Q: The target is a bacterial GIY-YIG nuclease family protein: MSKSGNEGSDSETRCWSVYVLLCRGGSYYTGIAKDVAARFEKHRQGKGAAYTRINPPEKLLYQENGLTRPEALVREAQIKSMPRRKKEELVREK

The starting minibinder is: QLVPFPKGRVVKDVYVDVQREGKRYTLYLIFFFEDDEDDVVPQIVKNISRDFAIRVLRQLLRKFPGKVKFLKSKFLKLQ

Computed backbone of the complex, before any changes:
């Protein structure tokens, strides 16, 4: 492959989402994906992450769309760093 | 160095988000590397003063010239 320009500019494409799942036992799981529905299905199959294999997802609680990959990664980090109470507020407010 | 930034790999880009909560700041730093675009390193500098945040951002800009990109949210003004 002699040209790399297309892949190098993926950071400006707004096809990423951040999402929050309710998992078995009441825990929250935060991730990013281009296709949240497909990613949620992978989690349900036990192929998404070690955490969601042990704590199967029950419901998609929250989704923010239209992010670039760097924006989604930052937002994921922000949500993961929230105490539970703030995550509950986020999910309730939409 | 005020905050230990990644070393031993060539940093391609650093994306920065600055969040303000009252008089305290939290910096979200996402490091991308030239050798593996999928291996990102997040670093969170949480609940710091404005002055400390400015110092961290100046260190970041000095260490990674031309590679630091601020996300759409707030921009910390450097004095």
């Amino acid at each position: 492959m002699s040209k790399s320009g297309n892949e190098g500019s993926d950071s400006e494409t707004r096809c990423w989402s951040v999402y929050v799942l309710l998992c078995r036992g009441g825990s929250y799981y935060t991730g990013i994906a281009k296709d949240v529905a497909a990613r949620f299905e992978k989690h349900r199959q036990g192929k998404g992450a070690a955490y969601t294999r042990i704590n199967p997802p029950e419901k998609l609680l929250y989704q923010e769309n239209g992010l670039t990959r760097p924006e989604a990664l930052v937002r994921e980090a922000q949500i993961k760093s929230m105490p539970r109470r703030k995550k509950e507020e986020l999910v309730r407010e939409k | 160095q005020l905050v230990p930034f990644p070393k031993g790999r060539v940093v391609k880009d650093v994306y920065v988000d600055v969040q303000r909560e009252g008089k305290r700041y939290t910096l979200y730093l996402i490091f991308f590397f030239e050798d593996d675009e999928d291996d990102v390193v997040p670093q969170i500098v949480k609940n710091i003063s404005r002055d400390f945040a400015i110092r961290v951002l100046r260190q970041l800009l000095r260490k990674f010239p031309g590679k630091v990109k601020f996300l759409k949210s707030k921009f910390l003004k450097l004095q």

A: All structures and outcomes here are model predictions, untested by experiment.

Q: Are binder mutations Y15T, Q19E and V40W a predicted improvement or regression in binding?

A: A large regression, with no reliable placement on the target. In the parent, strand residues Y15 and Q19 meet target P70 and, lightly, Q78, while loop residue V40 rests on target L73. Threonine may be too short or tryptophan too bulky, but their effects cannot be separated.

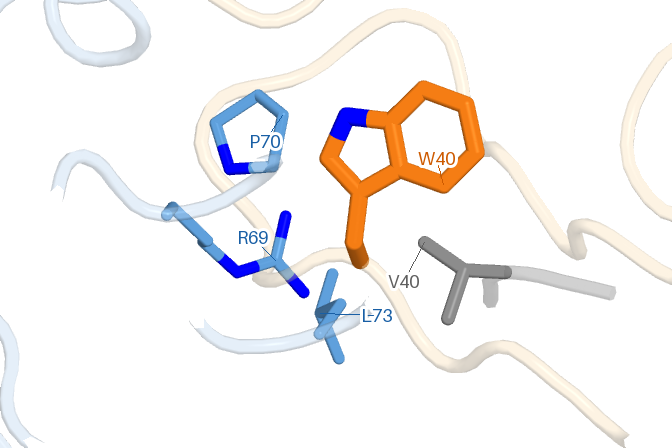
V40W on the parent's pose near target R69, P70 and L73, with the old side chain gray, the new orange and the target blue. Only one of the repeated predictions is pictured each time, with dashes for its possible hydrogen bonds; the description keeps to bonds found in a majority of the models.

Q: How does D17V, E21D and L71R stack up against the parent?

A: Far behind in predicted binding, with its position uncertain. The parent's D17 touches target V74 and hydrogen-bonds to Q78, its L71 lies against target E71 and V74, and its E21 makes no lasting contact. Valine cannot keep that hydrogen bond, and arginine may suit the nonpolar V74 poorly.

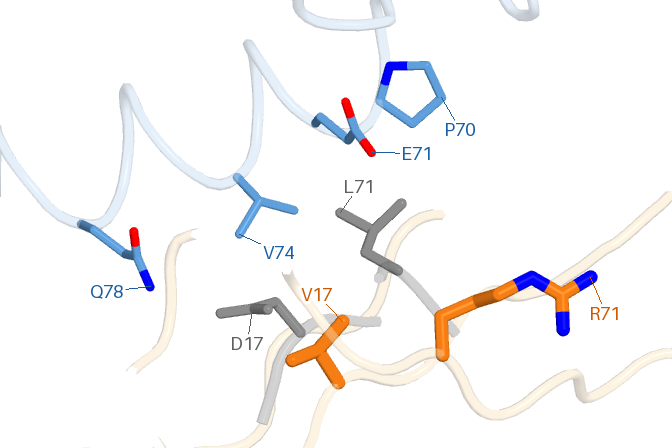
L71R and D17V near target P70, E71, V74 and Q78.

Q: True or false: D17F, Q59E and L78I weaken predicted binding.

A: False; it is predicted to tighten, and this becomes the parent. F17 keeps the contact with target V74, plausibly a good partner for a nonpolar ring. Its hydrogen bond to target Q78 goes, but binder Q19 supplies one. Binder I78 now grazes target R75, which binder L76 also reaches, while binder L71 leaves V74. Helix position 59 stays off the interface.

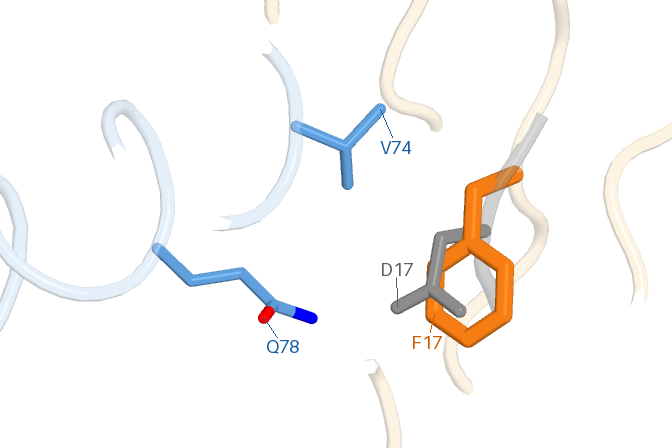
D17F near target V74 and Q78.

Q: Evaluate the effect of E37P, D38E and I78L on affinity.

A: Predicted affinity decreases. Both loop positions 37 and 38 keep their backbone hydrogen bonds to target R69, and E38 adds a salt bridge to it. Restoring leucine at 78 loses only a faint touch on target R75, so the contacts do not readily explain the decline.

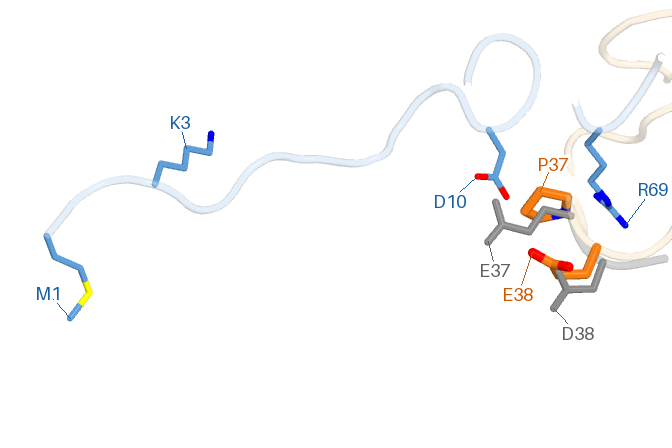
E37P and D38E near target M1, K3, D10 and R69.

Q: Do L71V, F75Y and L76F improve or worsen modelled binding?

A: They worsen it greatly. The shorter V71 keeps target E71 but loses P70, as does binder F32. Y75 only skims target E64 and L67, where phenylalanine sat against L67. F76 retains target R75 but gives up leucine's contacts with E71 and V74 and its backbone hydrogen bond to Q78. The whole loop seems to fit less closely.

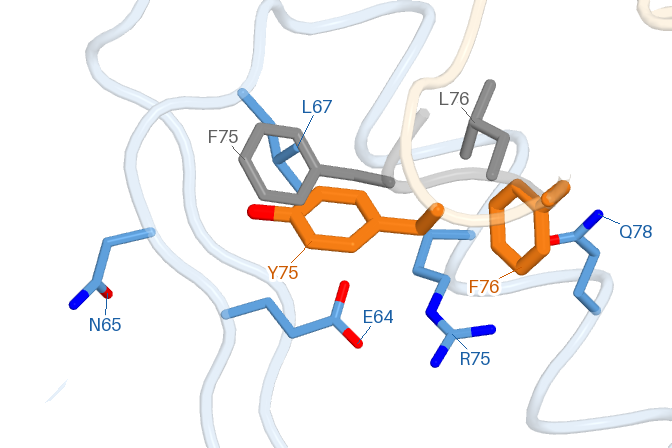
L76F and F75Y near target E64, N65, L67, R75 and Q78, with the parent overlaid on the variant's pose.

Q: Where does Y15G, I44K and Q79W stand against the parent?

A: Far behind in predicted binding, without a dependable docking arrangement. Glycine removes the ring that covered target P70, lysine puts a charge where strand residue I44 met target A77, and tryptophan enlarges the terminal residue that touched target M82. Any of these could contribute.

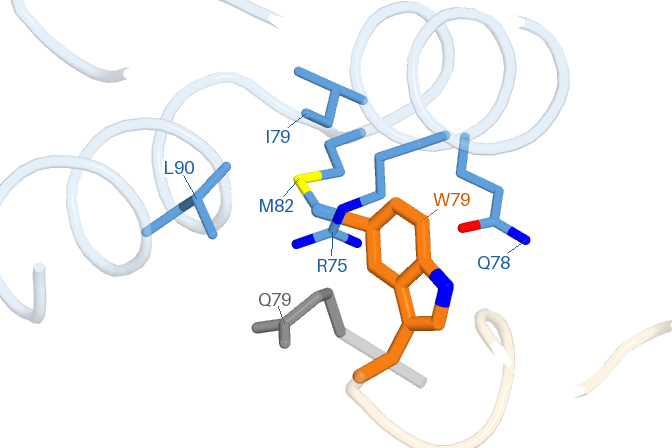
Q79W near target R75, Q78, I79, M82 and L90.

Q: True or false: Y15H and L71F are predicted to loosen binding.

A: True, by a wide margin, and the binder sits differently. H15 leaves target P70 and only brushes R69 and L73. F71 keeps P70 but loses target E71. Both positions bordered P70 in the parent, so reshaping them together may disturb how the binder seats there.

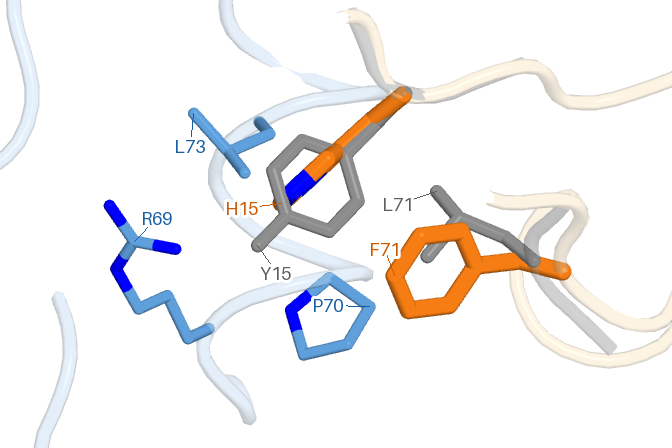
L71F and Y15H near target R69, P70 and L73, with the parent overlaid on the variant's pose.

Q: What do F17D, I44F and F75I do to affinity?

A: Predicted affinity falls sharply, and the model cannot settle on a complex. The parent's side chains here meet target V74, A77 and L67, respectively, all nonpolar. The starting design docked with aspartate at 17, so crowding by F44 or poorer reach by I75 may share the blame.

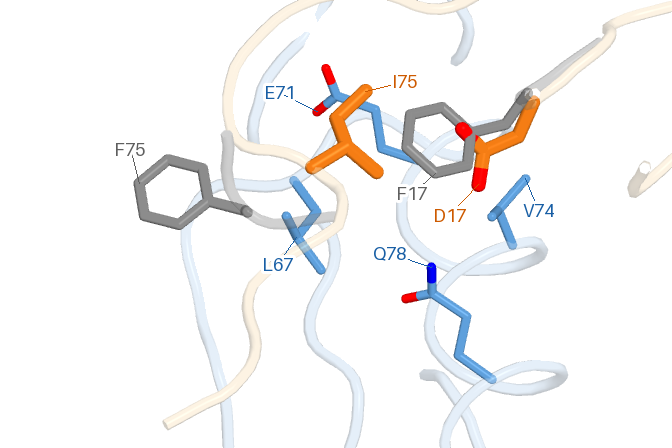
F75I and F17D on the parent's pose near target L67, E71, V74 and Q78.

Q: Are Y15R and E37L an improvement or a regression?

A: Neither; predicted binding is on par, so the parent stays. R15 preserves the contact with target P70, probably through its long carbon chain, and adds a salt bridge to target E12. L37 loses the backbone hydrogen bond to target R69, while binder I30 and P42 pick up target P70 and L73. Gains and losses may cancel.

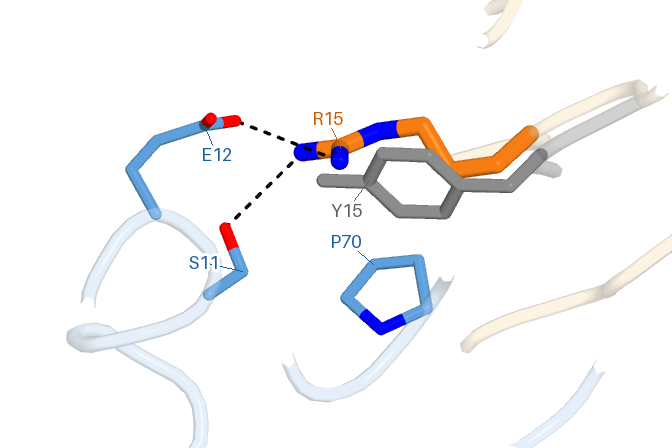
Y15R near target S11, E12 and P70.

Q: How does F17M, D38I and L71E compare with the parent?

A: Far behind in predicted binding, with no trustworthy pose. Methionine replaces the ring on target V74, and isoleucine alters the loop whose backbone bonds to target R69. The new glutamate lands where leucine touched target P70 and the target's own E71, so charge repulsion is one possible cause.

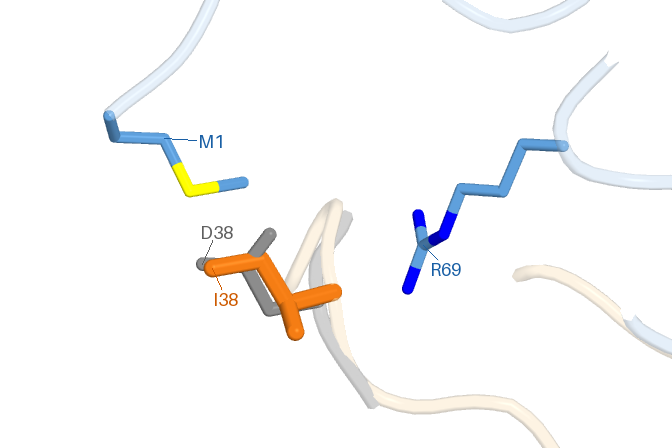
D38I on the parent's pose near target M1 and R69.

Q: True or false: P42V and K77N reduce predicted affinity.

A: False; predicted affinity rises, and both carry forward. Strand residue V42 lightly meets target A77, whereas proline had no lasting contact, and valine generally suits strands better. Loop position 77 stays clear of the target either way. Binder S73 gains a hydrogen bond to target E71, so the benefit may be partly indirect.

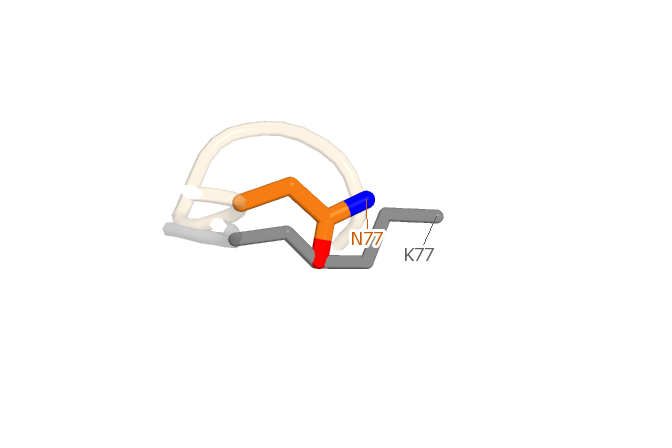
K77N, with no target residue close enough to draw.

Q: Evaluate Q19D and E37S for their effect on affinity.

A: Predicted affinity drops steeply, and the binder's placement becomes doubtful. The parent's Q19 hydrogen-bonds to target Q78, which the shorter, charged aspartate may be unable to do. E37 bonds to target R69 through its backbone, but leucine lost that bond with no net cost, making position 19 the likelier culprit.

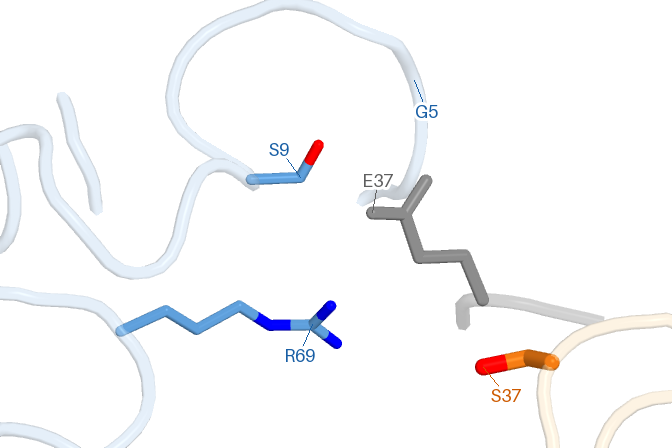
E37S on the parent's pose near target G5, S9 and R69.

Q: Are Y28F, I30V and F75H a step forward or back?

A: A step forward in predicted binding, giving a new parent. On the second strand, F28 keeps tyrosine's contacts with target V74, A77 and Q78, suggesting the hydroxyl is dispensable. V30 holds target L73 but releases V74, and H75 holds target L67 but releases R14. Contacts are trimmed, so they do not explain the gain.

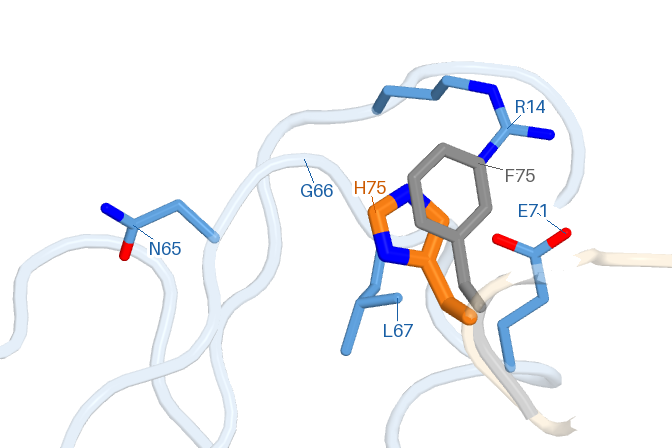
F75H near target R14, N65, G66, L67 and E71.

Q: How does Q19N with V42A measure up?

A: Far behind the parent in predicted binding. N19 loses the hydrogen bond to target Q78, and A42 loses light contacts with target L73 and A77, presumably because both are shorter. Binder F32 and L71 also slip off target R69 and P70, respectively. A new hydrogen bond from binder K46 to the backbone of target S81 apparently cannot compensate.

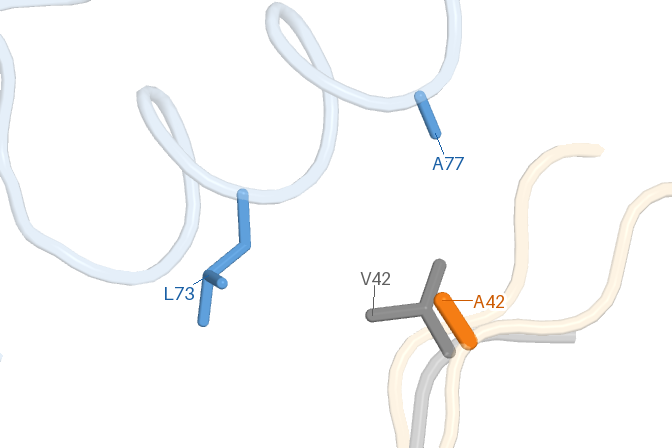
V42A near target L73 and A77.

Q: True or false: Y25F, F33Y and E37P weaken modelled binding.

A: False; modelled binding is roughly equal, and the parent stays. Strand positions 25 and 33 have no lasting target contact before or after. P37 keeps the backbone hydrogen bond to target R69 and sheds both a contact and a like-charge clash with target E7, perhaps an even trade.

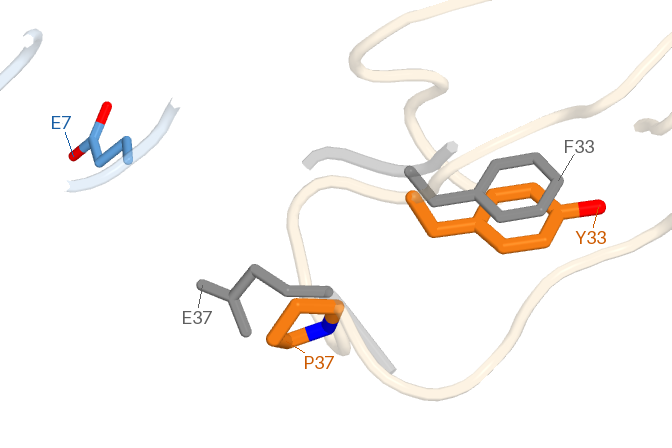
E37P and F33Y near target E7.

Q: What is the effect of Q1S, E37P and I54S on affinity?

A: No discernible effect is predicted, and none is kept. The first residue and helix position 54 remain away from the target. P37 again leaves target E7 while holding R69 through its backbone, suggesting that glutamate's side chain adds little here.

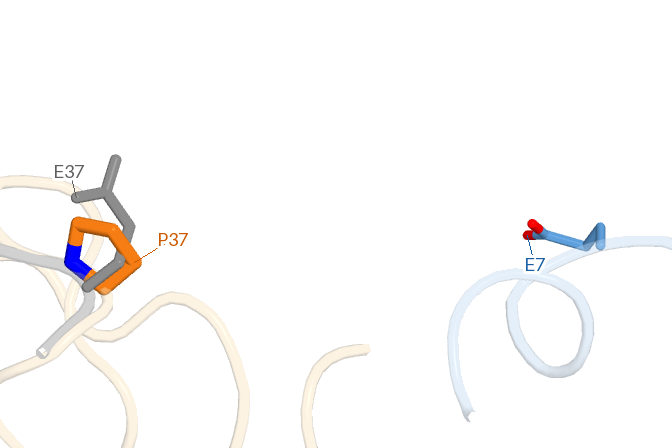
E37P near target E7.

Q: Which design is best overall?

A: The one carrying D17F, Y28F, I30V, P42V, Q59E, F75H, K77N and L78I. It has a confidently modelled interface and far better predicted binding than the start: QLVPFPKGRVVKDVYVFVQREGKRYTLFLVFFFEDDEDDVVVQIVKNISRDFAIRVLRELLRKFPGKVKFLKSKHLNIQ

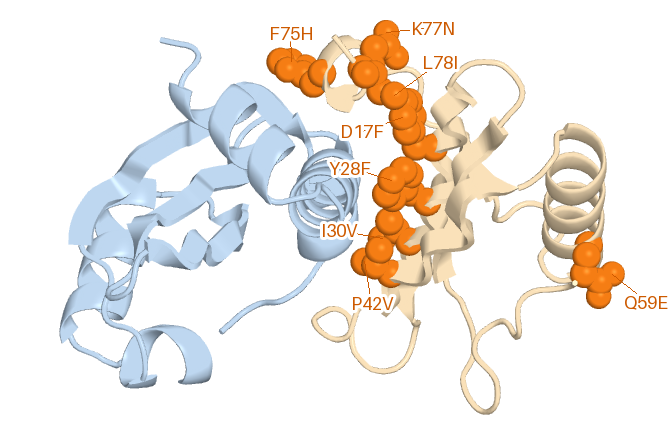
The final complex, with the target pale blue, the binder pale orange and side chains differing from the start as orange spheres.

Q: What does this target want from a binder?

A: The predictions favor nonpolar strand residues along the target helix from R69 to Q78. Binder F17 and F28 cover V74, V30, F32 and V40 gather at L73, and F28 and I44 meet A77, with V42 nearby. Position 15 suits a long side chain reaching target P70, tyrosine or arginine, and position 19 suits glutamine, which hydrogen-bonds to target Q78.

In the binder's closing loop, they favor leucine at 71 against target P70 and E71, serine at 73 bonding to E71, histidine or phenylalanine at 75 on L67, and leucine at 76 against E71, V74 and R75. Position 37 is more tolerant.

They disfavor designs that shorten 15 or 19, replace either leucine, or put charge or extra bulk at 44, though these mutations always came with others, leaving individual blame uncertain.